# Fitting a nanobody to the helical face of a corrinoid adenosyltransferase

How do you grip a surface that offers so little side chain to hold? This site on an archaeal cob(I)yrinic acid a,c-diamide adenosyltransferase centred on a helix exposing glycine, alanine and valine, with an arginine and a tryptophan farther along. A second helix lay on one side and strands on the other, so a binder had to cover nonpolar surface while accommodating charged groups and exposed backbone.

Target sequence: MTTVHVYTGNGGGKTTAALGVALRSAGWKRKTVFIQFMKGRPTGELKAAKQLAPFLEIKQFGGREFVNLRKPSSADKKRAGKALDYARKALAQKPDLLVLDEANLAAAIGLVGPAEVLALARAAPKKTRIILTGRNAPKEFVAAADFVSEIRDVKRPRAGTKPVKGIEY

Starting nanobody (VHH): QVQLQESGGGLVQAGGSLRLSCVASGRTISDHLMVWFRQAPGKERKFVAAILLDVTLYAESVKGRFTISRDNAKNTVHLQMNSLKPEDTAVYYCHSLDLDAMRSYWGKGTQVTVSS

Modelled complex:
């Protein structure tokens, strides 16, 4: 059975964490397919990571506009379905790492079925590690995952602020 | 438990150079994903450069002008900034991500101001 990681938590650290693992894998000349759900505009780090081809392949399957989380469109569902289809085809090439970025939220709001994503994971080659990222990970993903990680930012106090024992530390 | 301290910011004329340093204490950062971000007033924080082991990445706007590097003996990451332009003016933040613990840390930032 392939290893499944779920990266969840608040803020923007989840995609950065998955990209960090992909960068580490590329440093060992391992192959990663990085598929982004829901977003069609690259972030600076994702755009920069394209320079690591052919070890890192990045595909985005979002539209120009942000997805309306309360009323996702049929076009949003179609793009998410295409992302999952691309992931299935990518597994035939037996990558070392498959990242499904924002797949947690996509499943949580009904753009893809949680069972479909887990069926893809069960069909994956044993060598292929899978990372599912995003907030609101479905309970089915958490239950099926070998590792669940919550990425949190640790902030320093402003200069002159004294932390209170038992509250800030 | 990692504390990050940036230094090396300041005021510089366009075309000039600055070298930023980010010194970590608490734990070694030799295997962390180290990232420089910058934030201009009123704008969102933007990626500048990253280093993990031997792999480096750069935003297109700084590629060829900026160099990220790591000194593991001093637990420090540097950003060498050459051919500076006024649009490089921002607060620069050092960010450390421990991929094994899934914890991230931020420095306070250092101001870089490039005058024309």
């Amino acid at each position: 059975m392939t290893t499944v990681h779920v990266y969840t938590g608040n803020g923007g650290g989840k995609t950065t964490a998955a990209l960090g693992v992909a960068l580490r894998s590329a440093g060992w000349k391992r192959k990663t397919v990085f598929i982004q759900f829901m977003k069609g505009r690259p972030t600076g780090e994702l755009k920069a990571a394209k320079q690591l081809a052919p070890f890192l392949e990045i595909k985005q399957f979002g539209g120009r506009e942000f997805v309306n989380l309360r009323k996702p469109s049929s076009a949003d569902k179609k793009r998410a379905g295409k992302a999952l289809d691309y992931a299935r085809k990518a597994l035939a090439q037996k990558p070392d790492l498959l990242v499904l970025d924002e797949a947690n939220l996509a499943a949580a709001i009904g753009l893809v079925g949680p069972a479909e994503v887990l069926a893809l994971a069960r069909a994956a080659p044993k060598k292929t590690r899978i990372i599912l990222t995003g907030r609101n990970a479905p309970k089915e993903f958490v239950a099926a995952a070998d590792f669940v990680s919550e990425i949190r930012d640790v902030k320093r106090p402003r200069a002159g602020t004294k932390p209170v024992k038992g509250i800030e530390y | 438990q990692v504390q990050l301290q940036e230094s090396g910011g300041g005021l510089v004329q366009a075309g000039g150079s600055l070298r930023l340093s980010c010194v970590a204490s608490g734990r070694t950062i030799s295997d962390h994903l180290m990232v420089w971000f910058r934030q201009a007033p009123g704008k969102e924080r933007k990626f500048v450069a990253a280093i993990l082991l031997d792999v480096t990445l750069y935003a297109e706007s700084v590629k060829g002008r900026f160099t990220i590097s790591r000194d593991n003996a001093k637990n420090t990451v540097h950003l060498q900034m050459n051919s500076l332009k006024p649009e490089d003016t921002a607060v620069y933040y050092c960010h450390s991500l421990d991929l094994d613990a899934m914890r991230s840390y931020w420095g306070k930032g250092t101001q870089v101001t490039v005058s024309s």

The structures were computed rather than measured, as was every verdict on whether a mutation strengthened, weakened or maintained binding. Numbering is sequential along each chain and follows no antibody scheme. All mutations were in the binder, and each trial was built on and compared with the incumbent, the best design up to that point.

## Trial 1: L97Q, L99W and M102L

Three nonpolar CDR3 residues changed together. Leu97 had rested on the target's Thr16 and Ala17, Leu99 on its Ala17, Gly20 and Arg24, and Met102 on its strand residues Tyr7, Ser149 and Ile151.

The variant ranked far worse than the starting design and could not be placed reliably. Tryptophan may have been too bulky against the helix, though the other two mutations could also have contributed.

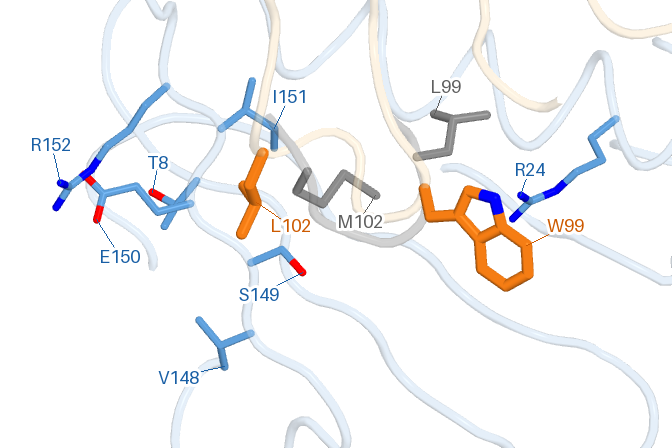
L99W and M102L laid onto the earlier pose near target Arg24, Ser149 and Ile151, with old side chains gray, new ones orange and target residues blue. Here and below, any dashes link polar atoms that lie close in one sampled model; a bond that most other predictions lack is treated as absent in the text.

## Trial 2: H95T, L99D and S104D

In CDR3, His95 had grazed target Asp153, and Leu99 had covered the central helix. Ser104 had hydrogen-bonded to target Asp153 and to the backbone of Arg152 and Val154.

This combination ranked far worse, with no dependable binding mode. Burying aspartate against a nonpolar helix face would be costly, which is one plausible cause.

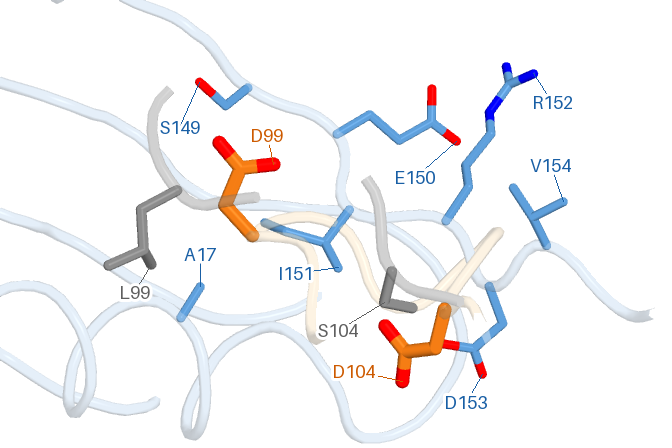
L99D and S104D overlaid on the earlier pose, with target Ala17, Arg152, Asp153 and Val154.

## Trial 3: L57P, D100L and S104L

Leu57 in CDR2 had nestled among target Leu23, Ala48, Ala49, Gln51 and Leu52. In CDR3, Asp100 had formed a salt bridge with target Arg24, while Ser104 supplied the hydrogen bonds just described.

The result ranked far worse, and no convincing complex emerged. Proline probably sacrificed packing, while neither new leucine could reproduce a polar side-chain interaction.

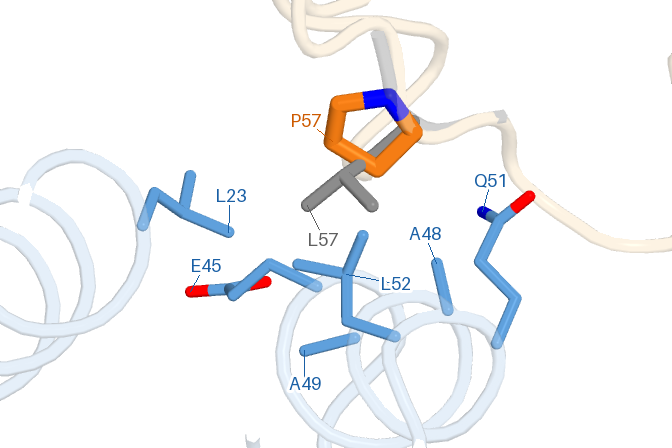
L57P overlaid on the earlier pose among target Leu23, Ala48, Ala49 and Leu52.

## Trial 4: V55P and Y58F

Both mutations fell in CDR2, where Val55 had leaned on target Leu52 and Tyr58 had only brushed target Ala48 and Gln51.

The pair ranked far worse, leaving the binder's position uncertain. Proline may have distorted the loop, but its effect was not separated from the loss of the tyrosine hydroxyl.

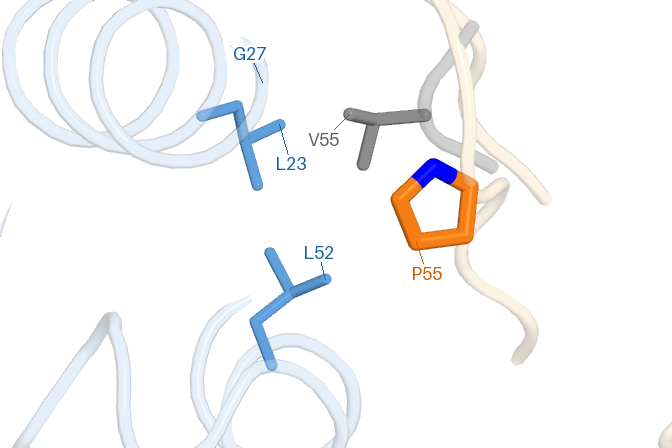
V55P overlaid on the earlier pose beside target Leu23, Gly27 and Leu52.

## Trial 5: L52I and S104Y

The binder's Leu52, in CDR2, had contacted target Gly20, Leu23 and Arg24. Its Ser104 had been bonded along the target stretch from Arg152 to Val154.

This design ranked better and became the incumbent. Ile52 kept target Leu23 and Arg24, and neighbouring binder Leu53 gained contact with that arginine. Tyr104 retained the backbone pairing with target Val154 and gave up serine's other bonds, instead lying against target Gly13 and hydrogen-bonding to its backbone. A flat ring plausibly suited the exposed glycine, although this trial could not divide the credit.

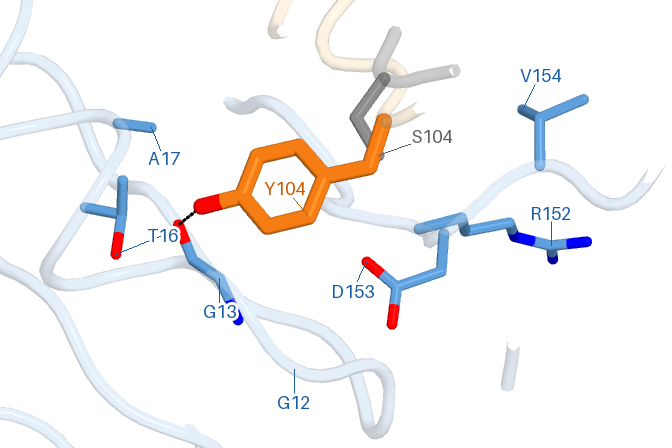
S104Y with target Gly13, Ala17, Asp153 and Val154.

## Trial 6: L53I

Leu53 in CDR2, newly resting on target Arg24, was exchanged for its isomer.

The ranking was essentially unchanged, so leucine stayed. Ile53 scarcely reached the arginine, the binder shifted, and Tyr104 lost its contacts with target Gly13. These losses did not explain why the ranking held.

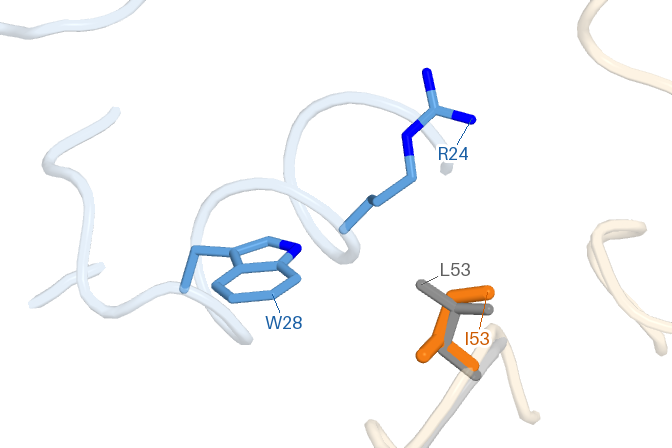
L53I beside target Arg24 and Trp28.

## Trial 7: L57I

The same exchange was made at Leu57, then in contact with target Leu23, Ala48, Ala49 and Leu52.

Isoleucine ranked better and was carried forward. It met the same four residues, while the pose shifted and binder Arg103 lost contact with target Val154. The contacts offered no clear explanation, but a β-branched side chain may have fitted better between the helices.

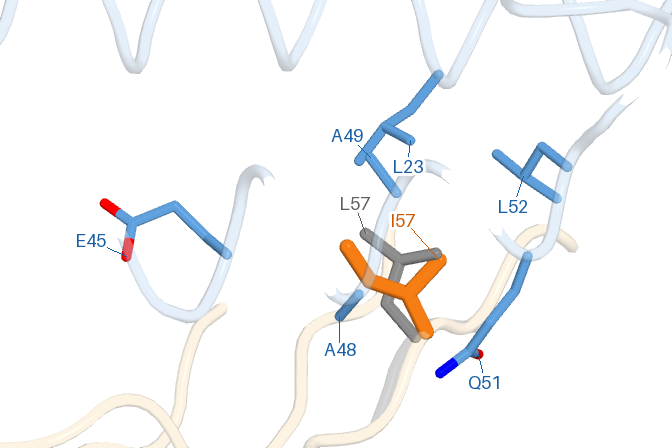
L57I among target Leu23, Ala48, Ala49 and Leu52.

## Trial 8: I57E

Glutamate replaced Ile57 within that cluster of target leucines and alanines.

It ranked far worse, and the model found no trustworthy placement. The likely cost was stripping water from a carboxylate in a nonpolar patch, perhaps compounded by nearby target Glu45.

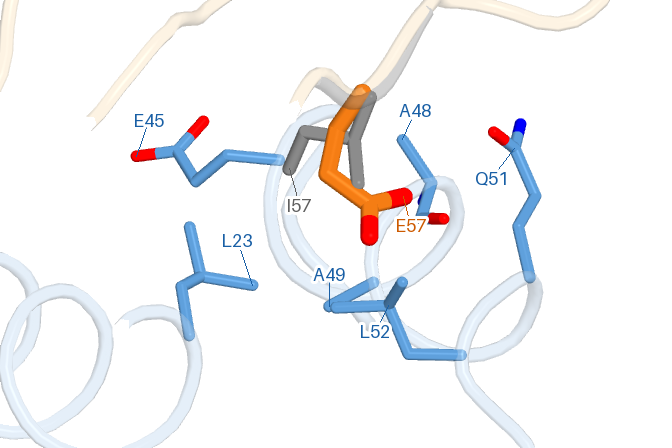
I57E overlaid on the earlier pose near target Leu23, Glu45, Ala49 and Leu52.

## Trial 9: L53E, L97V and D100E

Leu53 had lain against target Arg24, and Leu97 against target Thr16 and Ala17. Asp100 by now had no consistent partner.

Together these mutations ranked better, and all three entered the incumbent. Glu53 stayed against target Arg24 and added a hydrogen bond to target Trp28. Glu100 formed a salt bridge with the same arginine, while Val97 only skimmed target Thr16. Glutamate's reach and charge probably suited this end of the helix, but none of the three was tested alone.

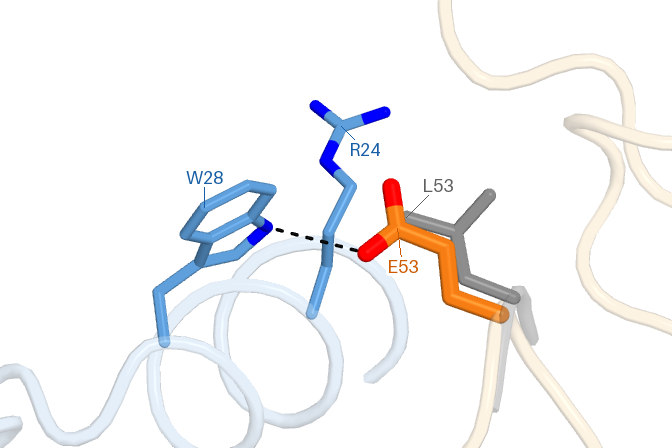
L53E with target Arg24 and Trp28.

## Trial 10: E53W and L99W

Tryptophan replaced both Glu53, the partner of target Arg24 and Trp28, and Leu99, which now covered target Ala17, Gly20 and Val21.

The double mutant ranked far worse and had no credible docked arrangement. Crowding at the helix, loss of the glutamate's hydrogen bond, or both could account for that.

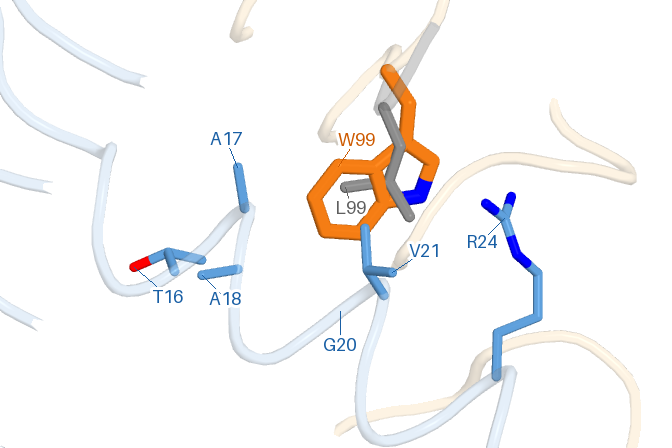
L99W overlaid on the earlier pose against target Ala17, Gly20, Val21 and Arg24.

## Trial 11: L33F, T56L and Y58F

Leu33 in CDR1 had lightly touched target Thr16, Gly20 and Leu23. In CDR2, Thr56 had grazed target Gln51, to which the backbone of Tyr58 was hydrogen-bonded.

This set ranked far worse, without a reliable pose. Phenylalanine at 58 could in principle keep a backbone bond, so added bulk at 33 or 56 was a reasonable, if unproven, suspect.

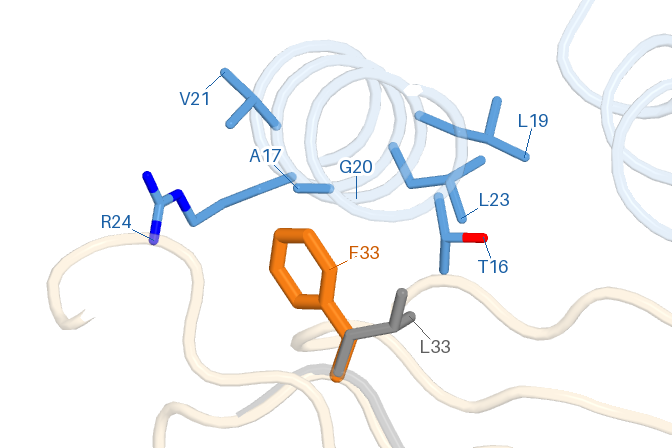
L33F overlaid on the earlier pose near target Thr16, Gly20 and Leu23.

## Trial 12: Y104F

This mutation removed the hydroxyl from Tyr104, which had contacted target Gly13 and Ile151 and hydrogen-bonded to the glycine's backbone.

The two designs ranked about level, and tyrosine was retained. Phe104 lost the hydrogen bond but lay against target Gly13, Ala17 and Ile151, while framework Trp106 gained packing and a hydrogen bond with target Glu168. The ring seemed to matter more than the hydroxyl, although the new contacts may have compensated.

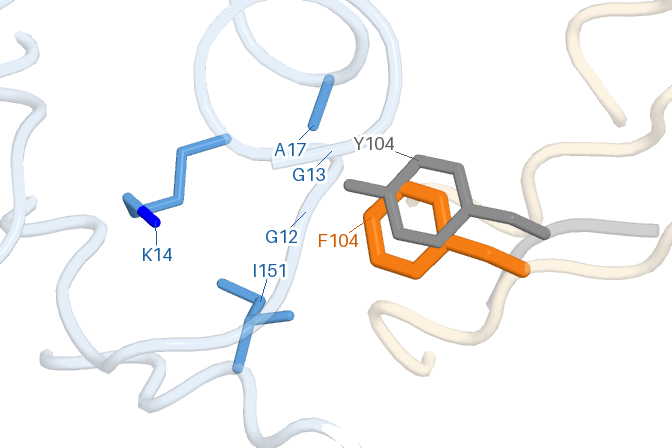
Y104F with target Gly13, Ala17 and Ile151.

## Trial 13: Y104R

Arginine next replaced the Tyr104 ring that sat against target Gly13 and Ile151.

The design ranked far worse, and its binding geometry was unresolved. A flexible cation was probably a poor substitute for the ring, especially with target Lys14 nearby.

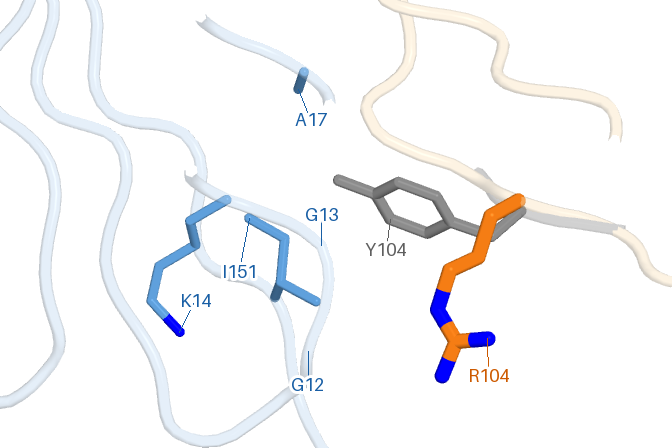
Y104R overlaid on the earlier pose near target Gly13, Lys14 and Ile151.

## Trial 14: L33F and E53Q

Leu33, in light contact with the central helix, was enlarged. Glu53, beside target Arg24 and Trp28, became a neutral amide.

The variant ranked far worse and gave no well-defined complex. Both designs containing Phe33 had now fared badly, suggesting limited room, but losing the charge beside the arginine could also have mattered.

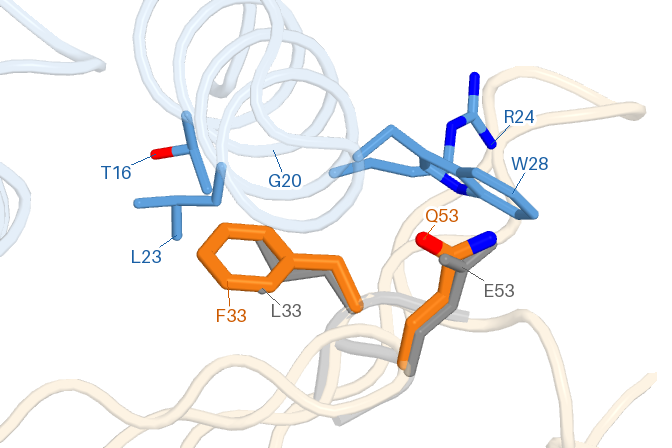
L33F and E53Q overlaid on the earlier pose with target Gly20, Leu23, Arg24 and Trp28.

## Trial 15: I52L

Binder Ile52, seated on target Leu23 and Arg24, was returned to the original leucine.

The reversion ranked worse and was dropped. Leucine regained target Gly20, but Glu53 lost target Arg24 and Trp28, and Leu99 lost target Val21. This isolated a benefit of isoleucine in this background, probably through how it positioned other interface residues.

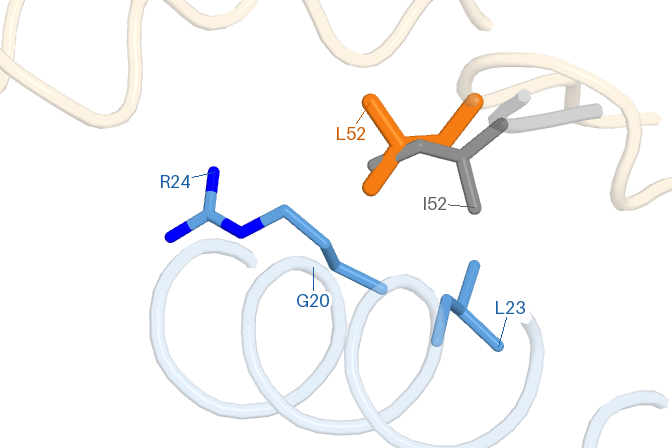
I52L against target Gly20, Leu23 and Arg24.

## Trial 16: L33N, Y58Q and L99M

Each CDR received one mutation. Leu33 had brushed the central helix, the Tyr58 backbone had bonded to target Gln51, and Leu99 had covered target Ala17, Gly20 and Val21.

The combination ranked far worse, with no secure placement. Either polar replacement, or methionine's greater flexibility, might have loosened the fit.

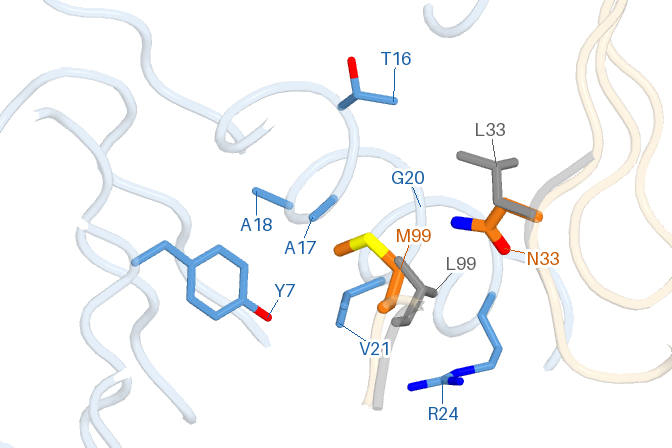
L99M and L33N overlaid on the earlier pose near target Thr16, Ala17, Gly20 and Val21.

## Trial 17: I57L, L99E and Y104I

Ile57 had occupied the patch between the target's helices, Leu99 had faced its Ala17, Gly20 and Val21, and Tyr104 had met its Gly13 and Ile151.

This variant ranked far worse and could not be positioned with confidence. Leucine at 57 had supported a pose earlier, so charge at 99 or loss of the ring at 104 seemed the likelier cause.

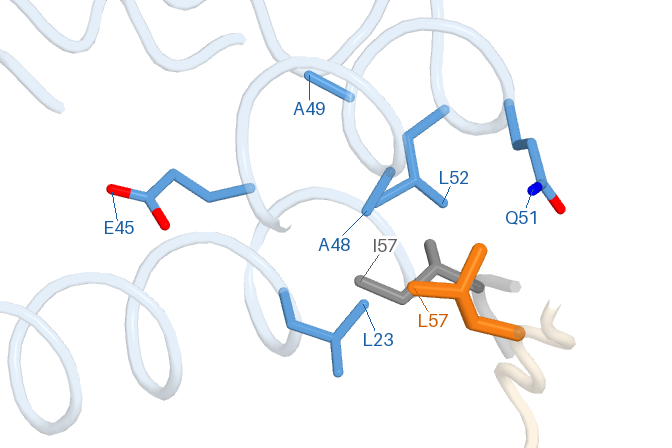
I57L among target Leu23, Ala48, Ala49 and Leu52.

## Trial 18: L99F

Leu99 alone was changed, putting an aromatic ring at the position facing target Ala17, Gly20 and Val21.

Phenylalanine ranked far worse. The binder adopted a different pose, with Phe99 against target Asp85, Tyr86 and Lys89. Hydrophobicity alone was apparently insufficient, and the ring probably did not fit where leucine had.

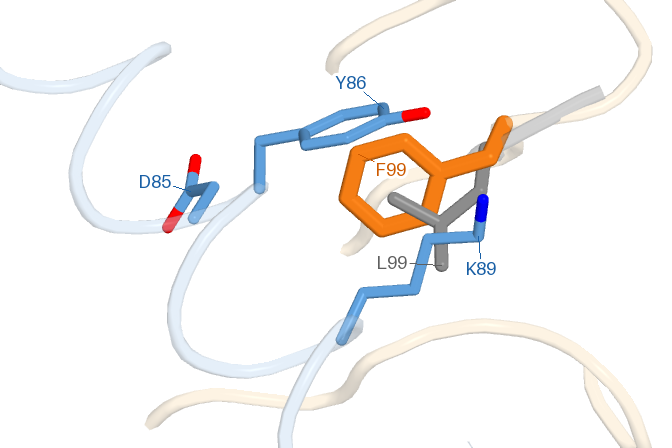
L99F with target Asp85, Tyr86 and Lys89, the old binder laid onto the new pose.

## What this target wants from a binder

The best design came from trial 9 and ranked far better than the start. It carried L52I, L53E, L57I, L97V, D100E and S104Y, and its interface was predicted with confidence.

Final sequence: QVQLQESGGGLVQAGGSLRLSCVASGRTISDHLMVWFRQAPGKERKFVAAIIEDVTIYAESVKGRFTISRDNAKNTVHLQMNSLKPEDTAVYYCHSVDLEAMRYYWGKGTQVTVSS

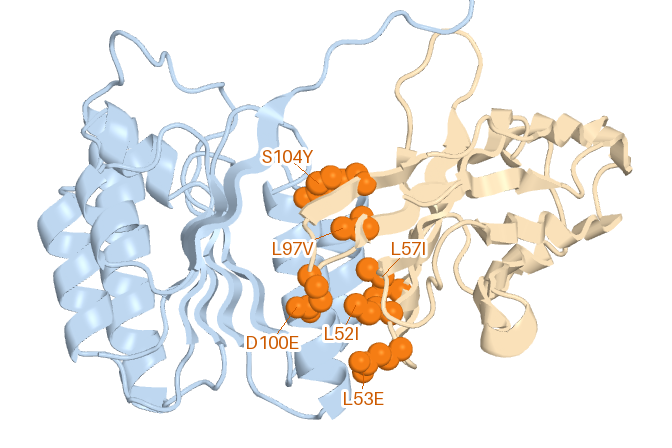
The whole final complex, with the target pale blue, the binder pale orange and side chains that differ from the start as orange spheres.

The predictions favored branched aliphatic side chains against the helices: Leu99 over target Ala17, Gly20 and Val21, Ile52 on target Leu23 and Arg24, and Ile57 between the two helices. Shape mattered, since isoleucine outranked leucine at both 52 and 57. Binder Phe47, Val55 and Met102 extended the packing, though none was varied alone.

Around that core, the predictions favored an aromatic ring at 104 against target Gly13 and Ile151, with tyrosine and phenylalanine about equal. They also favored glutamates at 53 and 100 near target Arg24 and Trp28, a benefit seen only together with Val97.

The clearest things to avoid, each tested singly, were glutamate at 57, arginine at 104 and phenylalanine at 99. Other replacements of Leu99, prolines in CDR2 and changes to Leu33 were also disfavored, but only in combinations, so those warnings are less certain.